Engineer: The target is a DUF167 domain-containing protein from the Patescibacteria group, possibly just one domain of it: MDVRVHVKAGARREIFRKVREDLFEISVREEAERNEANARVIELLAAYAGVPQKSVRIITGARSPKKRLRIVQ

The starting binder is a nanobody of 114 residues: QVQLVESGGGLVQAGGSLRLSCAASGSIKSLISWGWYRQAPGKQRELVAAIFKSGLILYADSVKGRFTLSRDNAKNTVYLQMNSLKPEDTAVYYCNVASKGAYWGQGTQVTVSS

Backbone model:
Amino acid sequence: MDVRVHVKAGARREIFRKVREDLFEISVREEAERNEANARVIELLAAYAGVPQKSVRIITGARSPKKRLRIVQ
Amino acid sequence: QVQLVESGGGLVQAGGSLRLSCAASGSIKSLISWGWYRQAPGKQRELVAAIFKSGLILYADSVKGRFTLSRDNAKNTVYLQMNSLKPEDTAVYYCNVASKGAYWGQGTQVTVSS
């Protein structure tokens, strides 16, 4: 399953909002270094989907606030 | 190693309430999330509610406003208060801790009769 995520890094609080089945808005506290924010986004999506973190991969947009991820269930 | 002990499941009439408890034995190191998933026969397991290390709580859309997740750190326990239960809430409810690994309870049956 592929999903789109709009990410705000360096936020004061975490937000996880499902806009629709394949679109999420996520704010993370991790700093602007995209690898740290990306790792947290993967953690949140994996927990949401009930899968291991290795089952969640960024397909496109690793350096962009607008990302596409694949969740293998 | 963490062991999870679930309690509070059972049979209840529609409109009723149940409170699930999940107590963890041992210390949870590097907690990512702690919460509840459910699986009805013939359906995929789905998130019900989970609390993250940050304090963020996620709920499934189908349970928002009816279910409340809370955590008691002193008792190393999470609770799921389920109000206004519906027949579609019938499922096996699993406690889950995500950390470096994943720990799952054995499941507790919740049955809501019409």

How does it sit on the target?

Analyst: The structures and binding effects here are all computed, so experiments might show something different. Numbering runs sequentially along each chain, with no antibody scheme.

In the binder's CDR2, Phe52 rests on the target's helical Leu44 and Ala47, Leu58 meets target Phe16 on a strand, and Ser54 and Leu56 lie against target Glu14, with Ser54 hydrogen bonding to it. Ile32 in CDR1 contacts target Glu43. From the framework, Leu47 meets target Tyr48, while Tyr37 hydrogen bonds to the backbone of target Ala47 and leans on Gly50.

Engineer: The first step is S54K/L58M. What happens?

Analyst: The pair is predicted to diminish binding. It replaces the serine bonded to target Glu14 and the leucine against target Phe16 with longer, more flexible side chains. The variant cannot be placed reliably, so its contacts are unknown. The start remains the working design.

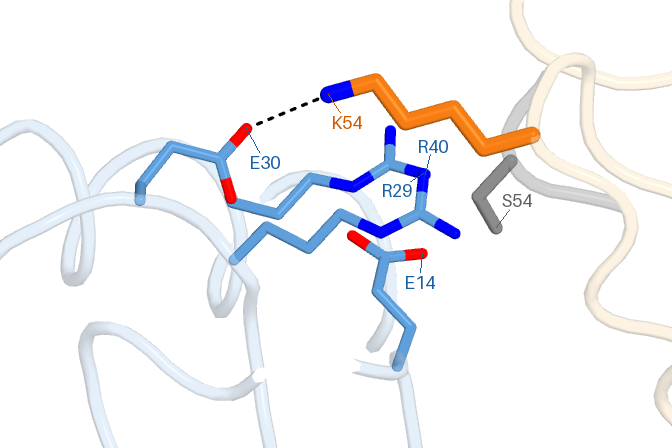
S54K is shown near target Glu14, Arg29, Glu30 and Arg40, with the old side chain gray, the new one orange and target residues blue. Throughout, dashed lines are the polar contacts of just the one model drawn; the text follows the consensus of the predictions, so the two can differ.

Engineer: What about I28T/A98L, in CDR1 and CDR3?

Analyst: That ranks worse and is dropped. Neither binder Ile28 nor Ala98 has a steady target contact to lose, and the variant's position is uncertain, so contacts don't explain the result.

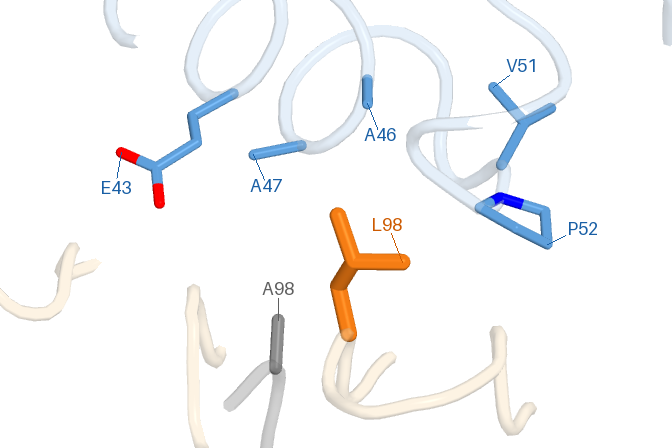
A98L is shown with target Glu43, Ala46, Ala47, Val51 and Pro52.

Engineer: And F52V/L58A, both in CDR2?

Analyst: The modelled interface deteriorates sharply, with no dependable pose. Both edits shrink side chains that cover the target's Leu44, Ala47 and Phe16. Lost hydrophobic coverage is a plausible cause, though the two edits' shares can't be separated.

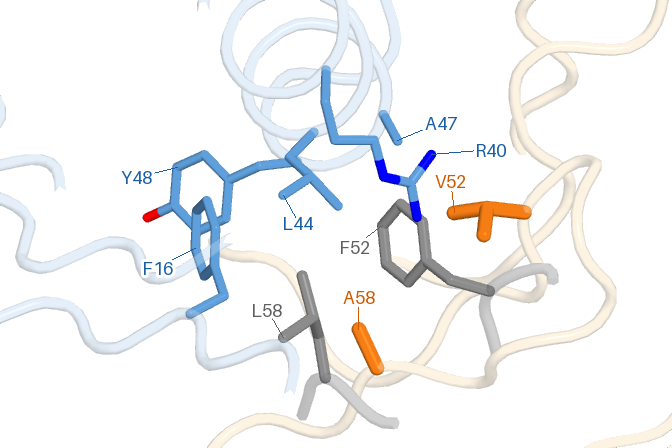
F52V/L58A is shown with target Phe16, Leu44, Ala47 and Tyr48.

Engineer: How does I32F/S33I/F52V fare?

Analyst: It ranks about the same, so the working design stays. Binder Val52 keeps target Leu44 but gives up Ala47, which the new Ile33 picks up. Binder Phe32 holds target Glu43 and adds Gln53. The larger CDR1 residues may be compensating for the smaller valine.

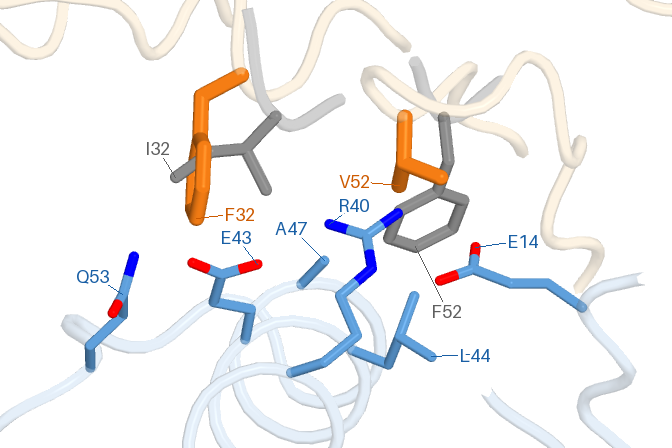
F52V and I32F appear with target Glu43, Leu44, Ala47 and Gln53.

Engineer: Next is I28T/W34M/F52L.

Analyst: The modelled interface improves, and this becomes the working design. Binder positions 28 and 34 make no steady target contact before or after, and Leu52 retains only Ala47 of phenylalanine's two partners. The pose shifts: binder Ser54 loses its bond to target Glu14, while Asn96 in CDR3 settles against target Gly50 and hydrogen bonds to its backbone. The new seating may explain the gain, but no single edit can be credited.

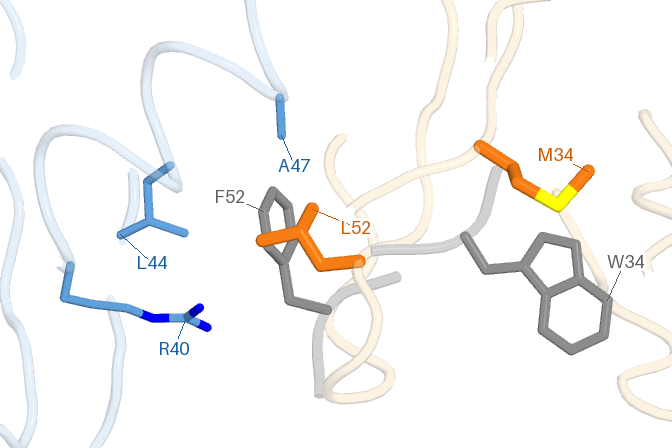
F52L and W34M appear with target Arg40, Leu44 and Ala47.

Engineer: From there, what does L52W/N96L do?

Analyst: It is expected to give a weaker binder and isn't kept. Binder Trp52 spreads from target Ala47 to Leu44 and Tyr48, and Ser54 regains its bond to target Glu14. But binder Leu96, though still against target Gly50, has no side-chain amide to bond with that backbone, and Tyr37 slips off the same glycine. Those losses may outweigh the added contacts.

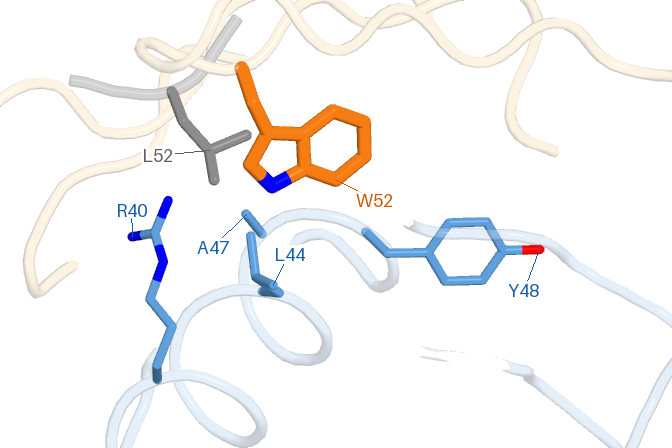
L52W is shown with target Arg40, Leu44, Ala47 and Tyr48.

Engineer: And K100R alone, in CDR3?

Analyst: Predicted binding is essentially unchanged, so Lys100 stays. The lysine only grazes target Pro52 and Lys54. Arginine keeps the positive charge and makes a backbone hydrogen bond to target Lys54, with no evident benefit.

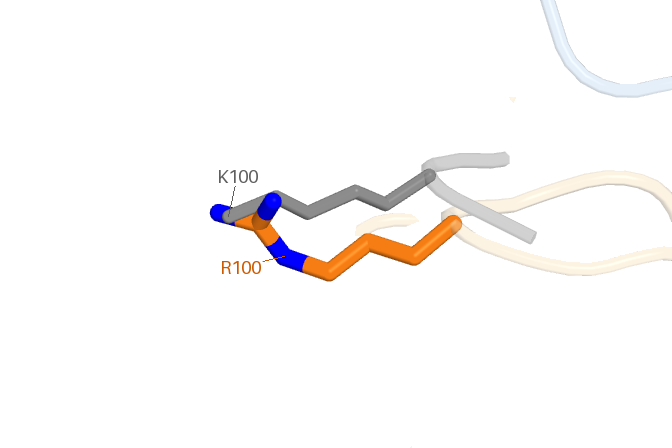
K100R is shown with no target residue near enough to be drawn.

Engineer: What comes of S54N/L58N?

Analyst: It ranks far worse. In the working design, binder Ser54 now hydrogen bonds to target Arg40, and Leu58 nestles against target Phe16 and Tyr48. The variant has no trustworthy placement, but a polar amide probably suits those two rings poorly. The edit at 54 may also contribute.

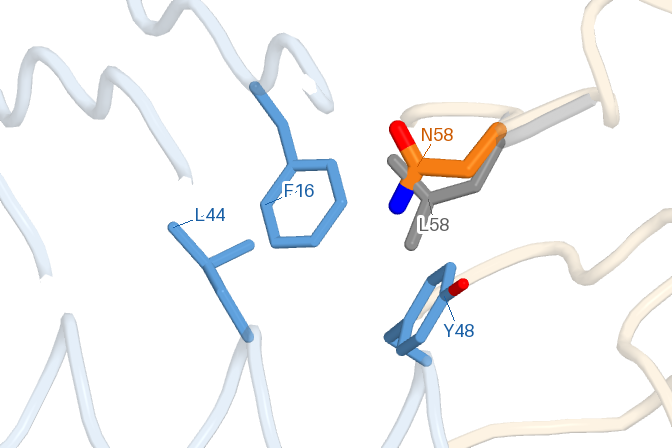
L58N, laid onto the earlier design's pose, is shown with target Phe16, Leu44 and Tyr48.

Engineer: How about A50F/S99I/K100E?

Analyst: These edits are predicted to diminish binding greatly. The original residues make only glancing contact: binder Ala50 with target Ala47, Ser99 with target Pro52, and Lys100 with target Pro52 and Lys54. Added bulk and a charge reversal arrive together, and without a reliable pose the cause stays open.

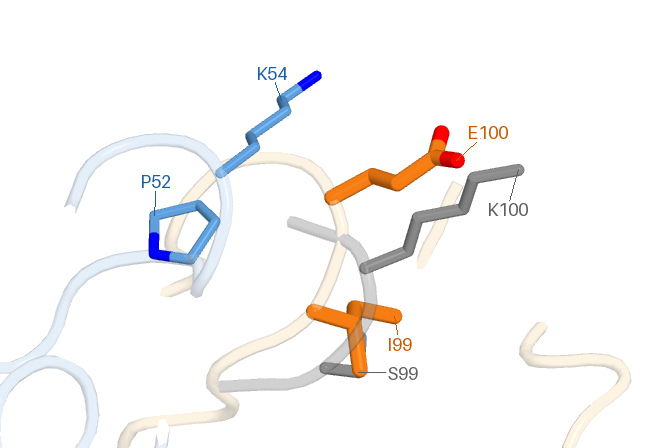
K100E and S99I appear with target Pro52 and Lys54.

Engineer: What does L58S do by itself?

Analyst: The variant is expected to be a much weaker binder, and it has no well-defined position on the target. This step isolates binder position 58. Small, polar serine presumably cannot replace leucine's nonpolar contact with target Phe16 and Tyr48.

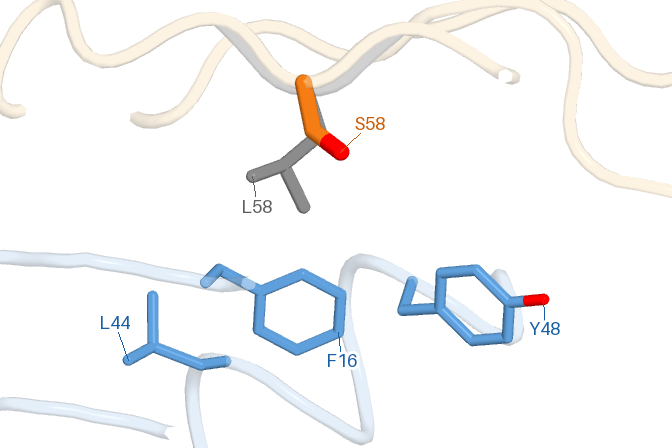
L58S, laid onto the earlier design's pose, is shown with target Phe16, Leu44 and Tyr48.

Engineer: And L52V/L58Q/S99N?

Analyst: The modelled interface deteriorates badly, leaving no contacts that can be trusted. The edits shorten binder Leu52 over target Ala47, alter Ser99 near target Pro52, and put a polar group where Leu58 meets the target's rings. That last change echoes L58S, although it isn't isolated here.

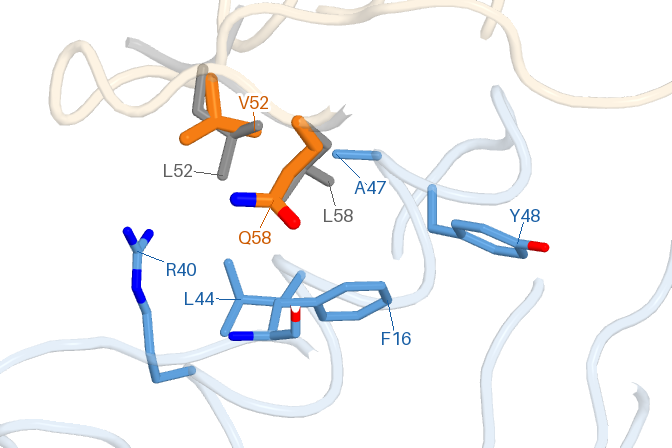
L52V and L58Q, laid onto the earlier design's pose, appear with target Phe16, Leu44, Ala47 and Tyr48.

Engineer: The next step is A50L/L56I/A102L.

Analyst: It ranks worse, so the working design holds. All three positions go from faint to firm contact: binder Leu50 with target Ala47, Ile56 with target Glu14, and Leu102 with target Gly50, Val51 and Pro52. However, the pose shifts. Despite new hydrogen bonds elsewhere, binder Leu52 leaves target Ala47 and Asn96 loses its hold on target Gly50. The extra bulk may displace contacts that matter more.

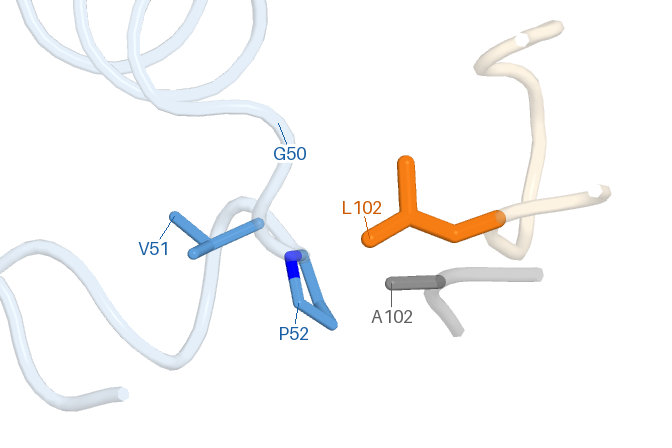
A102L is shown with target Gly50, Val51 and Pro52.

Engineer: What about L58F?

Analyst: It is predicted to diminish binding, and leucine stays. The ring keeps target Phe16 and Tyr48 and adds Leu44 and Ala47. Meanwhile binder Tyr37 gains a bond to the backbone of target Tyr48 but comes off Gly50. Hydrophobicity alone seems insufficient at 58, where a ring may be too bulky for the best seating.

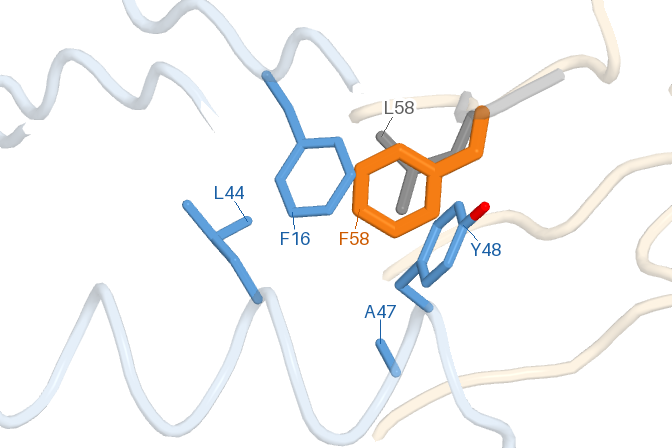
L58F is shown with target Phe16, Leu44, Ala47 and Tyr48.

Engineer: And L56F?

Analyst: That edit is predicted to boost binding greatly, and it joins the working design. Binder Leu56 only brushes target Glu14 and Leu44, whereas Phe56 lies firmly against both. Binder Leu52 now reaches target Leu44 too. The broad ring probably fills space that leucine leaves open, covering the target's leucine and the nonpolar stem of its glutamate.

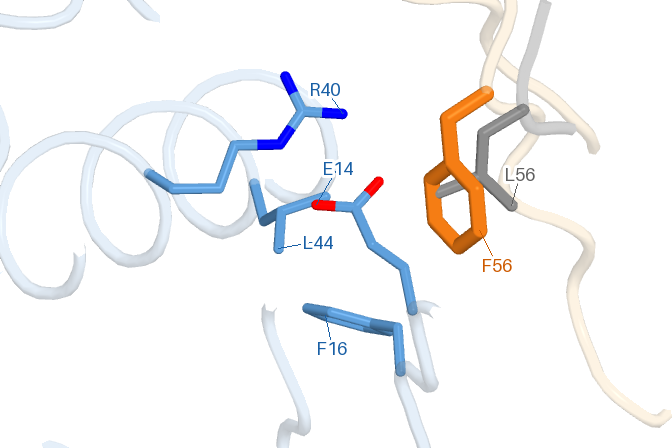
L56F is shown with target Glu14, Phe16, Arg40 and Leu44.

Engineer: How does F56A/L58Y/A98Y compare with that?

Analyst: It ranks far worse and can't be placed with confidence. It strips the ring from target Glu14 and Leu44, enlarges the residue against target Phe16, Ala47 and Tyr48, and adds bulk where binder Ala98 skims target Val51. The single edits at 56 and 58 suggest the first two changes are unfavorable, but any of the three could contribute.

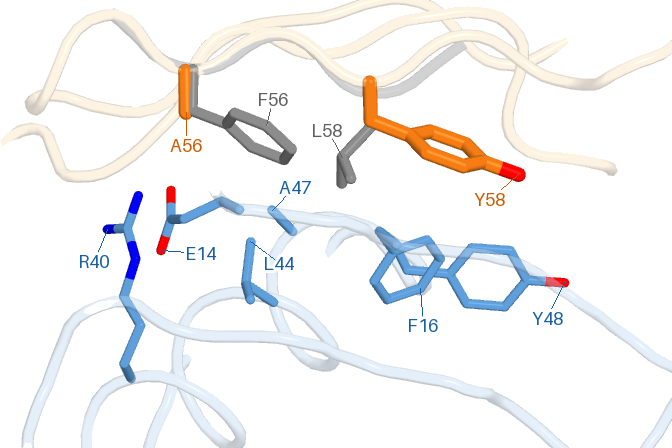
L58Y and F56A, laid onto the earlier design's pose, appear with target Glu14, Phe16, Leu44 and Tyr48.

Engineer: What happens with L58I/A98L?

Analyst: This is expected to be a stronger binder, and both edits carry forward. Binder Ile58 keeps target Phe16 but gives up Ala47 and Tyr48. Binder Leu98 engages target Ala46, Gly50 and Val51, where alanine hardly reaches, and Ile32 regains target Glu43. The added nonpolar contact at 98 is a plausible reason, though not an isolated one. A98L also appears in the earlier I28T/A98L pair that ranks worse, so its value probably depends on the surrounding design.

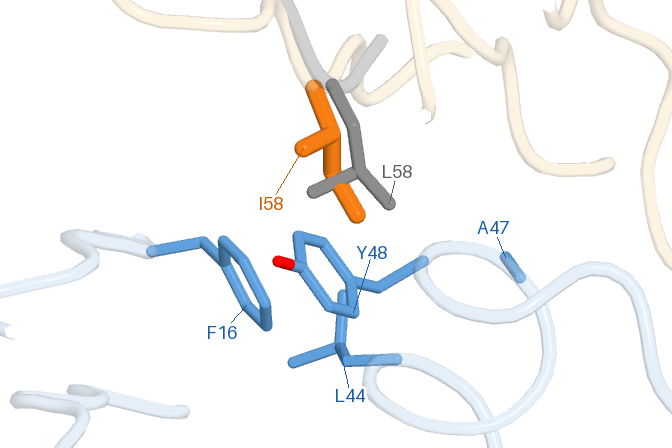
L58I is shown with target Phe16, Leu44, Ala47 and Tyr48.

Engineer: And L98F/G101N, both in CDR3?

Analyst: The modelled interface deteriorates severely, so neither is kept. Binder Phe98 holds target Gly50 and Val51 but trades Ala46 for Pro52, and Asn101 loses glycine's light touch on that proline. The ring may fit poorly, or the loop may need glycine's flexibility. These modest contact changes don't explain so large a drop.

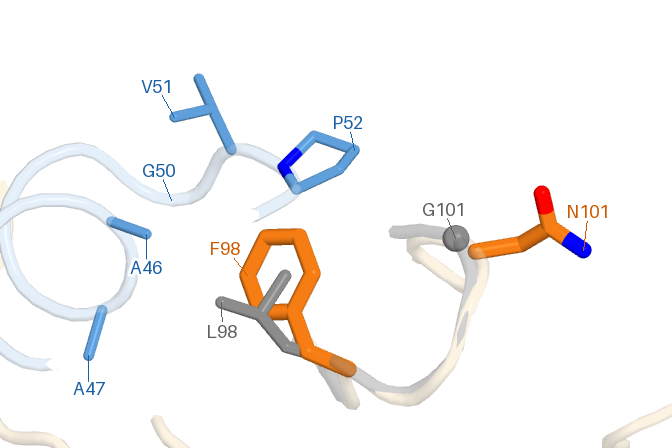
L98F/G101N is shown with target Ala46, Gly50, Val51 and Pro52.

Engineer: What does L52R/F56Y do?

Analyst: It is expected to make a far weaker binder, with no reliable pose. In the working design, Leu52 lies against target Glu43, Leu44 and Ala47, and Phe56 against target Glu14, Ile15, Phe16 and Leu44. Burying a charge or a hydroxyl around target Leu44 could be costly despite the nearby glutamates, but the two edits aren't separated.

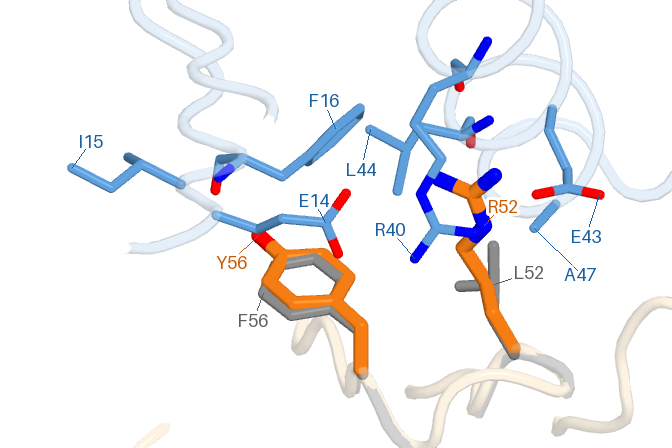
L52R/F56Y is shown with target Glu14, Ile15, Phe16, Glu43, Leu44 and Ala47.

Engineer: Which design is best overall?

Analyst: The one carrying I28T/W34M/F52L/L56F/L58I/A98L. It ranks far better than the start, and its interface is predicted with confidence. Its sequence is: QVQLVESGGGLVQAGGSLRLSCAASGSTKSLISMGWYRQAPGKQRELVAAILKSGFIIYADSVKGRFTLSRDNAKNTVYLQMNSLKPEDTAVYYCNVLSKGAYWGQGTQVTVSS

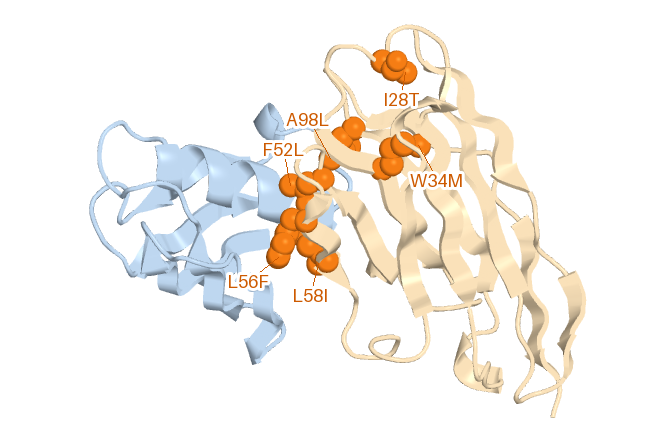
The whole final complex is shown with the target pale blue, the binder pale orange and the side chains that differ from the start as orange spheres.

Engineer: So what does this target want from a binder?

Analyst: The predictions favor well-fitted hydrophobic side chains over two neighboring areas. CDR2 covers the first, around target Phe16, Leu44 and Ala47. Phenylalanine at binder position 56 has the clearest support, alongside leucine at 52 and a medium-sized, branched residue at 58, either leucine or isoleucine.

The second runs from target Ala46 into the loop at Gly50, Val51 and Pro52. Binder Leu98 fits there in the final context, with Tyr37, Asn96 and Trp104 gathered on target Gly50, and Ala102 on target Pro52. Binder Tyr37 also hydrogen bonds to the backbone of target Ala47, and Ser54 to target Arg40. Binder Ile32 against target Glu43 and Gln53, and Leu47 against target Tyr48, complete the interface.

Single edits argue against serine or phenylalanine at binder position 58. With less certainty, combined edits argue against other polar residues there, charge at 52, replacing Phe56 with alanine or tyrosine, and rings at 98. The predictions favor extra bulk where it fills a gap, and tend to disfavor it when the binder gives up contacts at target Gly50 in exchange.